The target is a DUF806 family protein.

Target sequence: MIELPVISVRKLIVAANFDWVDQGNIVTSVLPADIDESVTSILLRDASSEGLAMHGDNMPHALAARVEVQIFFKKDLDVNPLGCKLLAMNMLSQNGWLVDTDRPLSADPDTGQFTATFYVKKKIIY

Starting antibody Fv, with VH and VL each numbered sequentially: VH: EVQLVESGGGLVQPGGSLRLSCAASGFTFSWSSIHWVRQAPGKGLEWVAEFNLIIGKTYYADSVKGRFTISADTSKNTAYLQMNSLRAEDTAVYYCARTHYNFGGPPHSSGFDYWGQGTLVTVSS VL: DIQMTQSPSSLSASVGDRVTITCRASQSISNWLAWYQQKPGKAPKLLIYSASSLQSGVPSRFSGSRSGTDFTLTISSLQPEDFATYYCQQYVKTPWTFGQGTKVEIK

Here is the predicted structure of the unmutated complex.
Amino acid sequence: MIELPVISVRKLIVAANFDWVDQGNIVTSVLPADIDESVTSILLRDASSEGLAMHGDNMPHALAARVEVQIFFKKDLDVNPLGCKLLAMNMLSQNGWLVDTDRPLSADPDTGQFTATFYVKKKIIY
Amino acid sequence: EVQLVESGGGLVQPGGSLRLSCAASGFTFSWSSIHWVRQAPGKGLEWVAEFNLIIGKTYYADSVKGRFTISADTSKNTAYLQMNSLRAEDTAVYYCARTHYNFGGPPHSSGFDYWGQGTLVTVSS
Amino acid sequence: DIQMTQSPSSLSASVGDRVTITCRASQSISNWLAWYQQKPGKAPKLLIYSASSLQSGVPSRFSGSRSGTDFTLTISSLQPEDFATYYCQQYVKTPWTFGQGTKVEIK
């Protein structure tokens, strides 16, 4: 069975053992409105285009997998958010998940909470 | 060429204070972690503290937490270890060492790839 | 804390011998283990990182391997300059713990 792209990316982030996020806060299904602002969280969402890719001349199937990575930094910030984002992007790139789109850091004007968002992609043959 | 040069060691009485420096050159200081590792005479290596300059965070061994403070001045490419409330068991050669981000793995995947020469701290009455 | 248990604590070997030093982690550390060589009066020197990757400038007679939580440093043909103490170190989480060291003496 083909592993879901969000699960593959989550496994890599967990294995990286970043000391600025607990593995229990690396999630794939929590809506942003329910994010606990007292901890840093990483939310992974499928951002793939449509499903299966077919090769014209033979049977290999491919998925153009794309994953949205969002880092919600805790309100009492004790890390450099740009440094954390760059570490995550570089780790995924070195593990075959190329950065597709990178967005500037965002800060909520009311709360000051930083959010980092970027997209990674990989072609998966199955 | 990557270089790390420690200074500031010496003889100090129990309860005293001492500040060590680690002057760095030949690499991008802010893309590294600087560590202090100590070695008591005839003993093994003990990690003491880290300043992860990439994420701006400090870490300490339990044996020194609350007594030692690691800091850095990026304009001088220098890390510091402020040692307070010194005890006889703090007697050691103190090394600074770096980790550099190695692609394809977590932070610190390079191991401690460069070390200074060490500076001796002696805590004795 | 992750404990690193090295064995043996010392060994004697002849020039040309194959030497093996082992290190066991108290829990999974994946591949995040380094090996260091330290000669008397000198700072440690990195030999192997990521369990099996040879640091630049280190002779190819040094190699590292992993089986689960057991890690091995091998010197395929011991040379006179390899007389030293060797340390393993995990770098998966703080505190960054070292093994107690293995002293290698030339017969």
């Amino acid at each position: 069975m083909i592993e879901l792209p969000v699960i593959s990316v989550r496994k890599l982030i967990v294995a990286a053992n970043f000391d600025w996020v607990d593995q229990g806060n690396i999630v794939t299904s929590v809506l942003p409105a329910d994010i606990d602002e007292s901890v840093t969280s990483i939310l992974l969402r499928d951002a793939s285009s449509e499903g299966l890719a077919m090769h014209g001349d033979n049977m290999p199937h491919a998925l153009a997998a794309r994953v949205e990575v969002q880092i919600f930094f805790k309100k009492d910030l004790d890390v450099n958010p740009l440094g954390c984002k760059l570490l995550a992007m570089n780790m995924l790139s070195q593990n075959g998940w190329l950065v597709d789109t990178d967005r500037p850091l965002s800060a909520d004007p009311d709360t000051g909470q930083f959010t980092a968002t970027f997209y990674v992609k990989k072609k998966i043959i199955y | 060429e990557v270089q790390l040069v420690e200074s500031g060691g010496g003889l100090v009485q129990p309860g005293g204070s001492l500040r060590l420096s680690c002057a760095a050159s030949g690499f991008t200081f802010s893309w590294s972690s600087i560590h202090w590792v100590r070695q008591a005479p005839g003993k093994g290596l003990e990690w003491v503290a880290e300043f992860n300059l990439i994420i701006g965070k400090t870490y300490y061994a339990d044996s020194v937490k609350g007594r030692f403070t690691i800091s850095a001045d990026t304009s001088k490419n220098t890390a510091y270890l402020q040692m307070n409330s010194l005890r006889a068991e703090d007697t050691a050669v103190y090394y600074c060492a770096r980790t550099h981000y190695n692609f394809g793995g977590p932070p610190h995947s390079s191991g401690f790839d460069y070390w200074g020469q060490g500076t001796l701290v002696t805590v004795s009455s | 804390d992750i404990q690193m248990t090295q064995s043996p604590s010392s060994l004697s070997a002849s020039v040309g011998d194959r030497v093996t030093i082992t290190c066991r982690a108290s829990q999974s550390i994946s591949n995040w283990l380094a090996w260091y060589q330290q000669k008397p009066g000198k700072a440690p020197k990195l030999l192997i990182y990521s369990a099996s990757s040879l640091q630049s400038g280190v002779p190819s007679r040094f190699s590292g391997s992993r089986s689960g939580t057991d890690f091995t440093l091998t010197i395929s043909s011991l040379q006179p300059e390899d007389f030293a103490t060797y340390y393993c170190q995990q770098y998966v989480k703080t505190p960054w713990t070292f093994g107690q060291g293995t002293k290698v003496e030339i017969k």

All structures and binding outcomes described here come from computational prediction, not from experiment.

The first mutant combines VH I54H, K57R and G104Q. In the starting design, VH Ile54 packs against target Gly83 and Leu87, VH Lys57 forms a salt bridge with target Asp78, and VH Gly104 grazes target Gln94 and Asn95. Predicted binding is weaker, and the model finds no reliable placement. Arginine keeps the positive charge, so the polar histidine on a nonpolar patch is a plausible cause, although the substitutions cannot be separated.

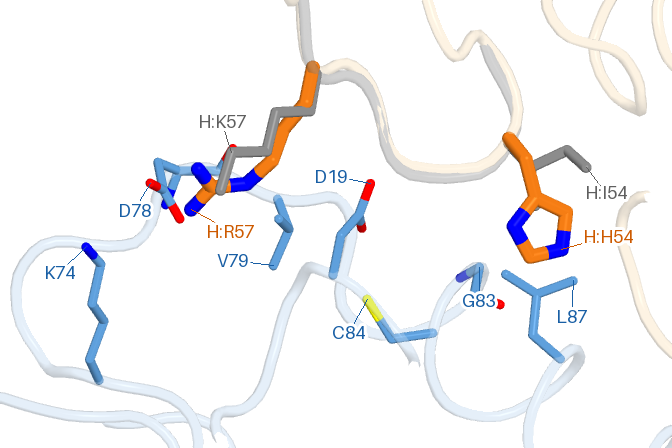
VH I54H and K57R on the earlier pose near target Asp78, Gly83 and Leu87, with old side chains gray, new ones orange and target residues blue. Dashes in these pictures mark polar contacts in a single prediction; only those that persist from model to model count as bonds in the text.

VH I54K alone replaces the same isoleucine that lies against target Gly83 and Leu87. This mutant is less likely to bind, by the model, and has no dependable pose. The helical patch probably favors a compact hydrophobic group over a charge that is costly to strip of water.

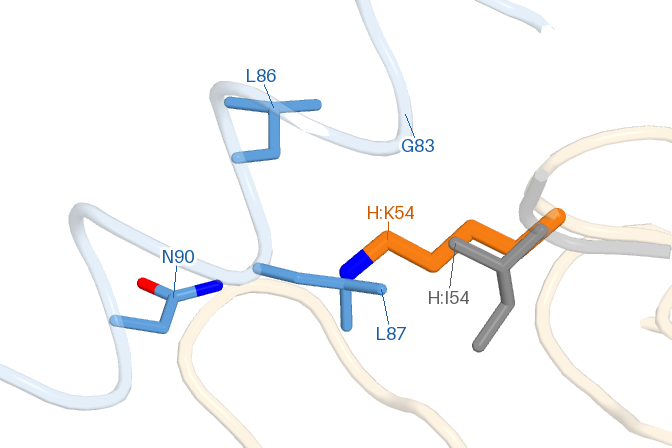
VH I54K on the earlier pose, with target Gly83, Leu86, Leu87 and Asn90.

VH I54N is paired with G105Y and P107I in CDR-H3, where Gly105 brushes target Met91 and Pro107 brushes target Ala16 and Phe18. The mutant is predicted to bind more weakly, and its contacts are uncertain. Asparagine approaches isoleucine in size but is polar, and the other substitutions may reshape the loop.

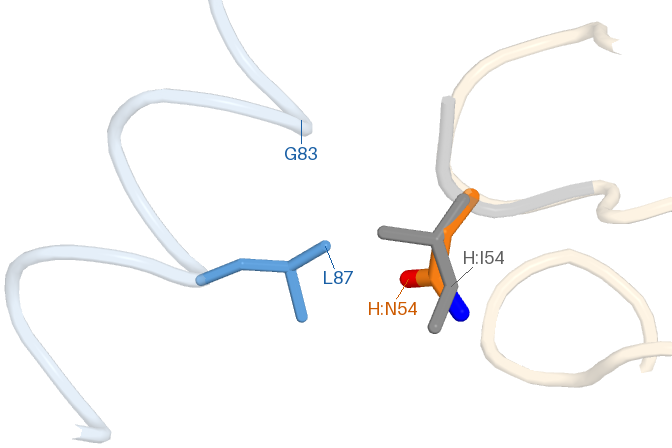
VH I54N on the earlier pose, with target Gly83 and Leu87.

The next mutant carries VH G56R, G104S and P107S. Gly56 has no consistent partner, while the other two positions lightly touch target Gln94 and Asn95, and Ala16 and Phe18, respectively. Predicted binding weakens, with no clear pose. Such marginal contacts do not explain the loss, though replacing glycine and proline can change loop conformation.

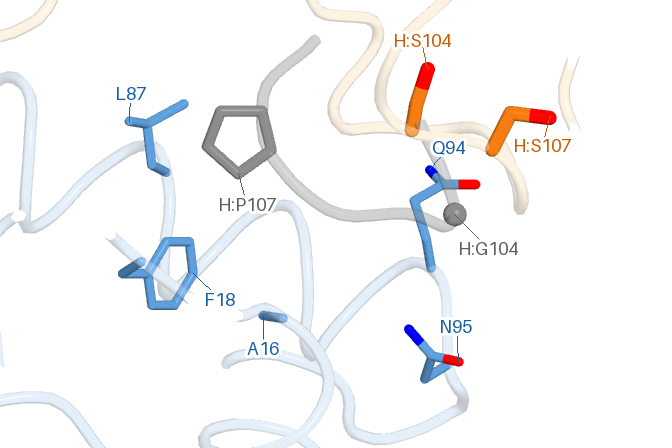
VH P107S and G104S on the earlier pose, with target Ala16, Phe18, Gln94 and Asn95.

VH I54L and Y59A alter the contact with target Gly83 and Leu87 and remove a tyrosine that packs against and hydrogen-bonds to target Asp19. By the model, binding is less likely, and no placement is convincing. Alanine cannot supply that hydrogen bond, and leucine, though hydrophobic, branches differently from isoleucine. Either could matter.

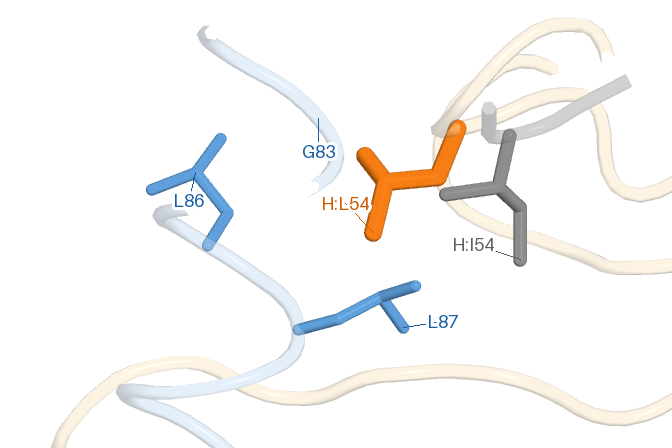
VH I54L with target Gly83, Leu86 and Leu87.

VH I54P and Y59F change those two contacts again, alongside F103Y at a phenylalanine that skims target Gln94. The mutant is predicted to bind more weakly and lacks a trustworthy pose, so the starting sequence remains the working design. Phenylalanine at VH 59 loses the hydroxyl available to target Asp19, while proline may distort CDR-H2.

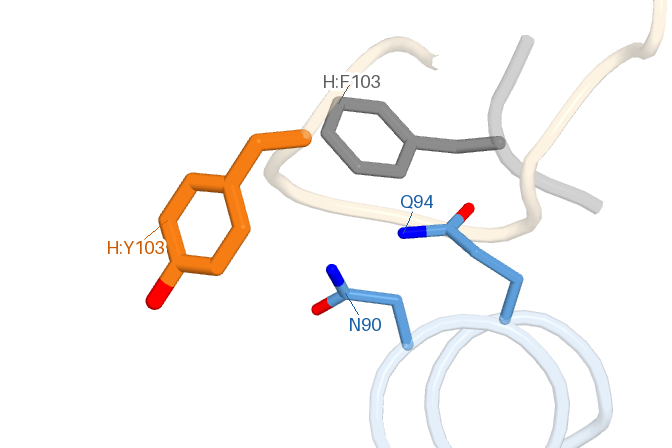
VH F103Y on the earlier pose, with target Asn90 and Gln94.

VH G56D, Y59K and S110I replace the tyrosine bonded to target Asp19 and two residues without steady contacts. Predicted binding is much stronger, and this mutant becomes the working design. VH Lys59 forms a salt bridge with target Asp19, VH Asp56 lightly touches target Asp78 and Asn80, and VH Ile110 has no regular partner. The pose shifts, bringing VH Trp31 and Phe103 onto target Leu87 and VH Glu50 close to the like-charged target Asp19. Lysine may both anchor that aspartate and offset the repulsion, but its contribution is not isolated.

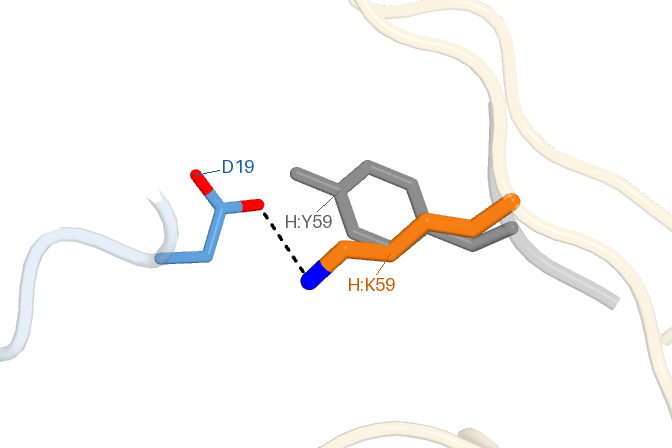
VH Y59K with target Asp19.

On this background, VH I55L, K59I and G105A are combined. VH Ile55 packs against target Trp20, Val79 and Cys84 and shares a backbone hydrogen bond with target Asn80. VH Lys59 holds the new salt bridge, and VH Gly105 has no steady contact. The mutant is far less likely to bind, by the model, which cannot place it reliably. Losing the charge partner of target Asp19 is a likely factor, and leucine may fit the hydrophobic site less well.

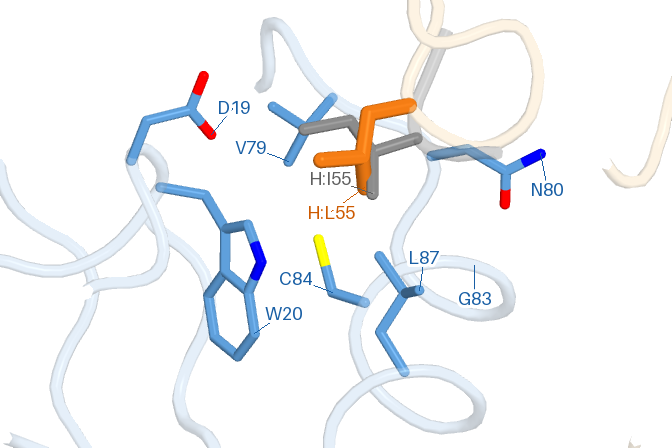
VH I55L with target Trp20, Val79, Asn80 and Cys84.

VH W31I, P106W and P107I replace a tryptophan resting on target Leu86 and Leu87 and two prolines that graze target Ala15 and Ala16. Predicted binding falls sharply, leaving no credible pose. Isoleucine offers less surface to the leucines than the indole ring, and exchanging both prolines may disrupt CDR-H3.

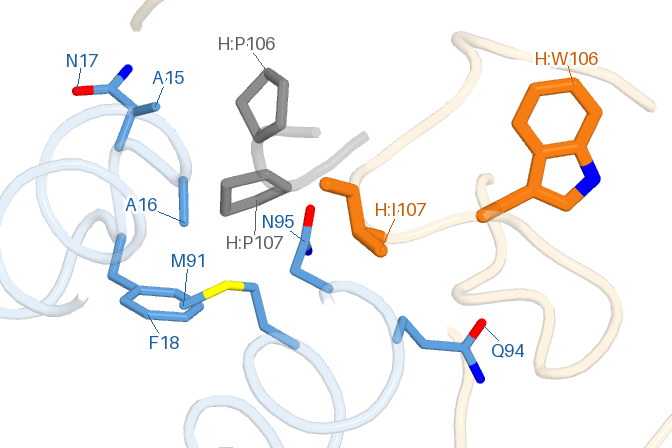
VH P106W and P107I on the earlier pose, with target Ala15, Ala16, Phe18 and Met91.

VH P106G and H108S change the proline beside target Ala15 and a histidine with no lasting contact. This mutant is predicted to bind more tightly and becomes the working design. VH Gly106 has no steady partner, but VH Ser108 packs against target Ala16 and hydrogen-bonds to its backbone, and VH Trp31 now also packs on target Asn90. A more flexible loop with a smaller side chain may settle closer to the target, though neither substitution is tested alone.

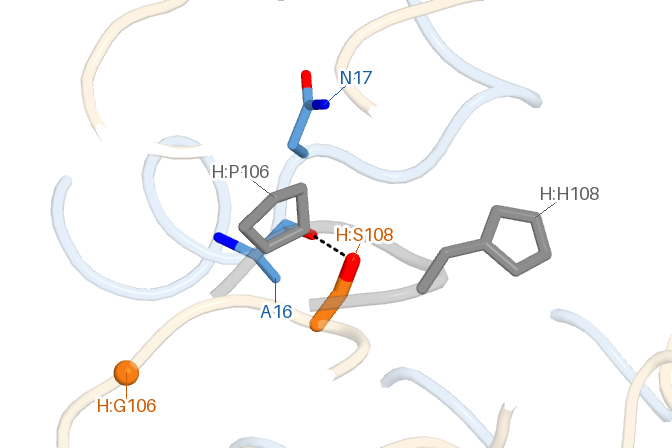
VH H108S and P106G, with the old binder laid onto the new pose beside target Ala16 and Asn17.

VH I55T and Y101D follow. Ile55 now sits against target Trp20, Val79, Gly83 and Cys84, and VH Tyr101 against target Leu87. Predicted binding is much weaker, and the pose is unresolved. Both substitutions put smaller, more polar groups on nonpolar surface, which probably sacrifices packing.

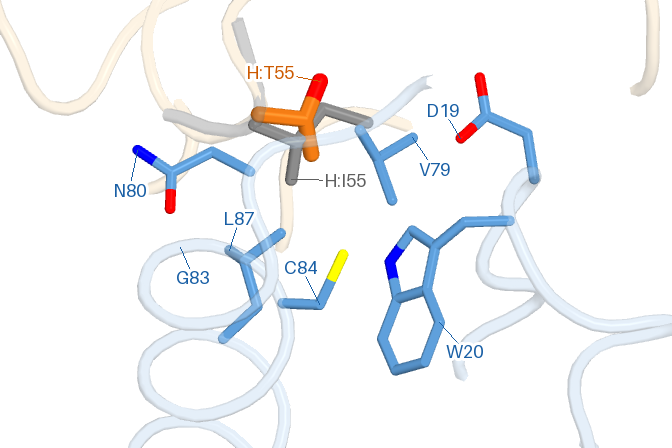
VH I55T on the earlier pose, with target Trp20, Val79, Gly83 and Cys84.

In VH N52S, D56F and G105R, the outgoing Asn52 has no steady contact, Asp56 brushes target Asn80, and the Gly105 backbone hydrogen-bonds to target Asn95. The model makes binding far less likely and gives no firm placement. Arginine might disturb the backbone geometry that glycine allows, while the sparse contacts say little about the other two substitutions.

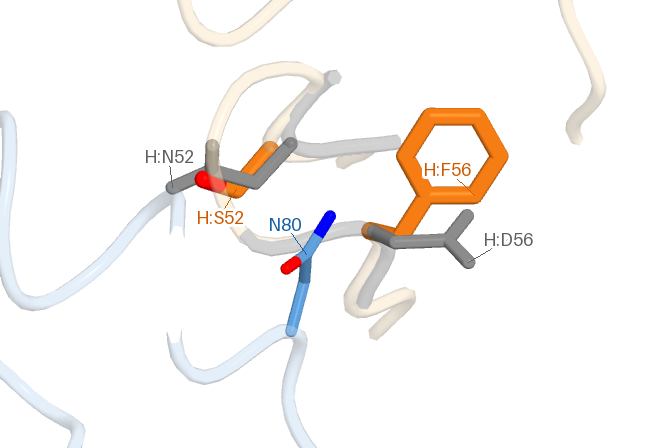
VH D56F and N52S with target Asn80.

VH D56S and P107R are joined by VL V92L. The VH residues lightly touch target Asn80 and Ala15, respectively, and the VL Val92 backbone hydrogen-bonds to target Asn17. The mutant is predicted to bind much more weakly, without a reliable pose. The contacts offer no clear explanation, since leucine could in principle keep the backbone bond.

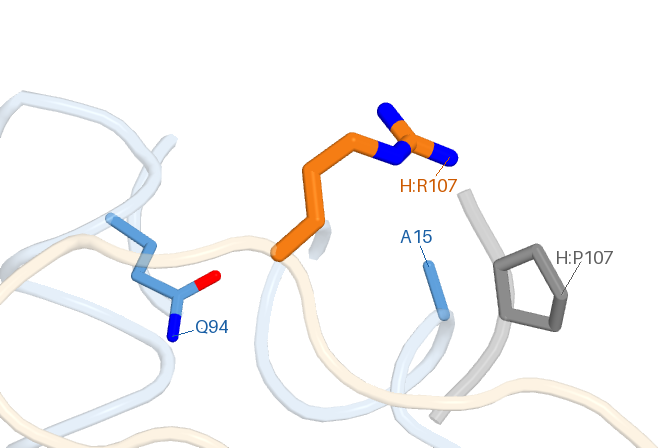
VH P107R on the earlier pose, with target Ala15 and Gln94.

VH I54L and I55F replace the adjacent isoleucines that together cover target Trp20, Val79, Gly83, Cys84 and Leu87. A large drop in predicted binding follows, and the placement becomes uncertain. Both new residues are hydrophobic, suggesting that shape matters here as well as nonpolar character.

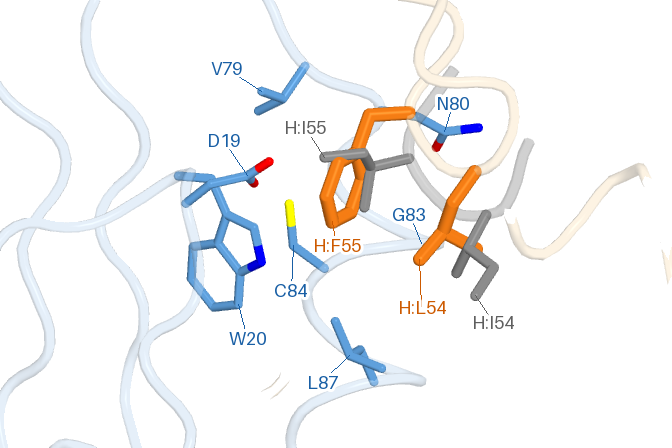
VH I55F and I54L with target Trp20, Val79, Gly83, Cys84 and Leu87.

VH W31N, G104S and S108W are combined next. Trp31 packs on target Leu86, Leu87 and Asn90, the VH Gly104 backbone hydrogen-bonds to target Gln94, and VH Ser108 engages target Ala16. Binding is far less likely, by the model, with no well-defined pose. Asparagine gives up the broad aromatic contact, and tryptophan may be too bulky at VH 108.

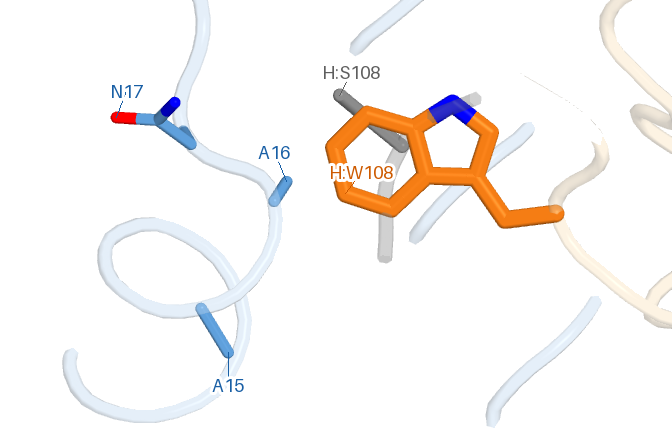
VH S108W on the earlier pose, with target Ala15, Ala16 and Asn17.

VH G104S alone changes the glycine whose backbone bonds to target Gln94. Predicted binding is stronger, and the substitution is carried forward. VH Ser104 keeps that bond, and VH Pro107 gains packing on target Leu12, Ala15 and Met91. Meanwhile, VH Phe103 leaves target Phe18, and VH Ser108 loses its hold on target Ala16. Serine may favor a loop conformation that seats the proline better. The losses in the two earlier G104S mutants therefore probably reflect their other substitutions or, for the first, its different background.

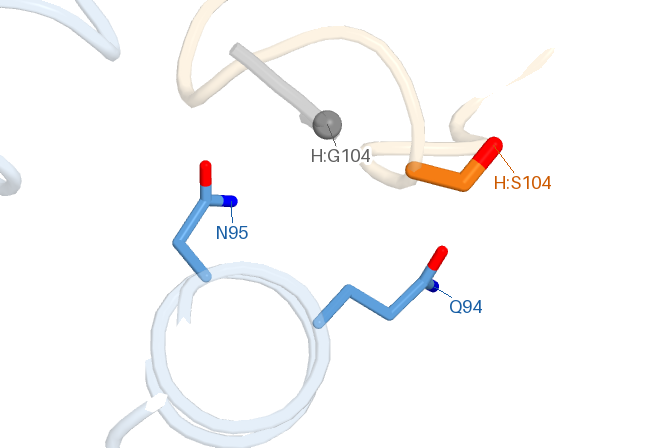
VH G104S with target Gln94 and Asn95.

This mutant is the best design overall. It carries VH G56D, Y59K, G104S, P106G, H108S and S110I, has a confidently modelled interface, and is predicted to bind much more tightly than the start.

Final sequence: VH: EVQLVESGGGLVQPGGSLRLSCAASGFTFSWSSIHWVRQAPGKGLEWVAEFNLIIDKTKYADSVKGRFTISADTSKNTAYLQMNSLRAEDTAVYYCARTHYNFSGGPSSIGFDYWGQGTLVTVSS VL: DIQMTQSPSSLSASVGDRVTITCRASQSISNWLAWYQQKPGKAPKLLIYSASSLQSGVPSRFSGSRSGTDFTLTISSLQPEDFATYYCQQYVKTPWTFGQGTKVEIK

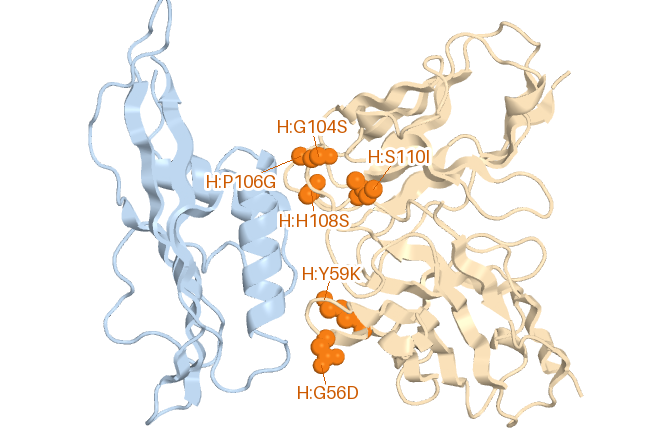
The final complex, with the target pale blue, the binder pale orange and side chains that differ from the start as orange spheres.

For this target, the predictions favor hydrophobic packing around target Leu87, flanked by salt bridges and backbone hydrogen bonds. Branched isoleucines at VH 54 and 55 cover the surface from target Trp20 and Val79 to Leu87, while aromatic VH Trp31, Tyr101 and Phe103 converge on that leucine. Positive side chains at VH 57 and 59 pair with target Asp78 and Asp19. In CDR-H3, the predictions favor small residues at 104 to 106 and 108, with Pro107 against target Leu12, Ala15 and Met91, and backbone bonds to target Gln94 and Asn95. VL Trp32 and Val92 secure the edge at target Ala15 and Asn17.

The predictions most directly disfavor lysine at VH 54. Evidence from combined substitutions also argues against polar or reshaped side chains at VH 54 and 55, loss of the aromatics at VH 31 and 101, a nonpolar residue at VH 59, and added bulk at VH 105 to 108.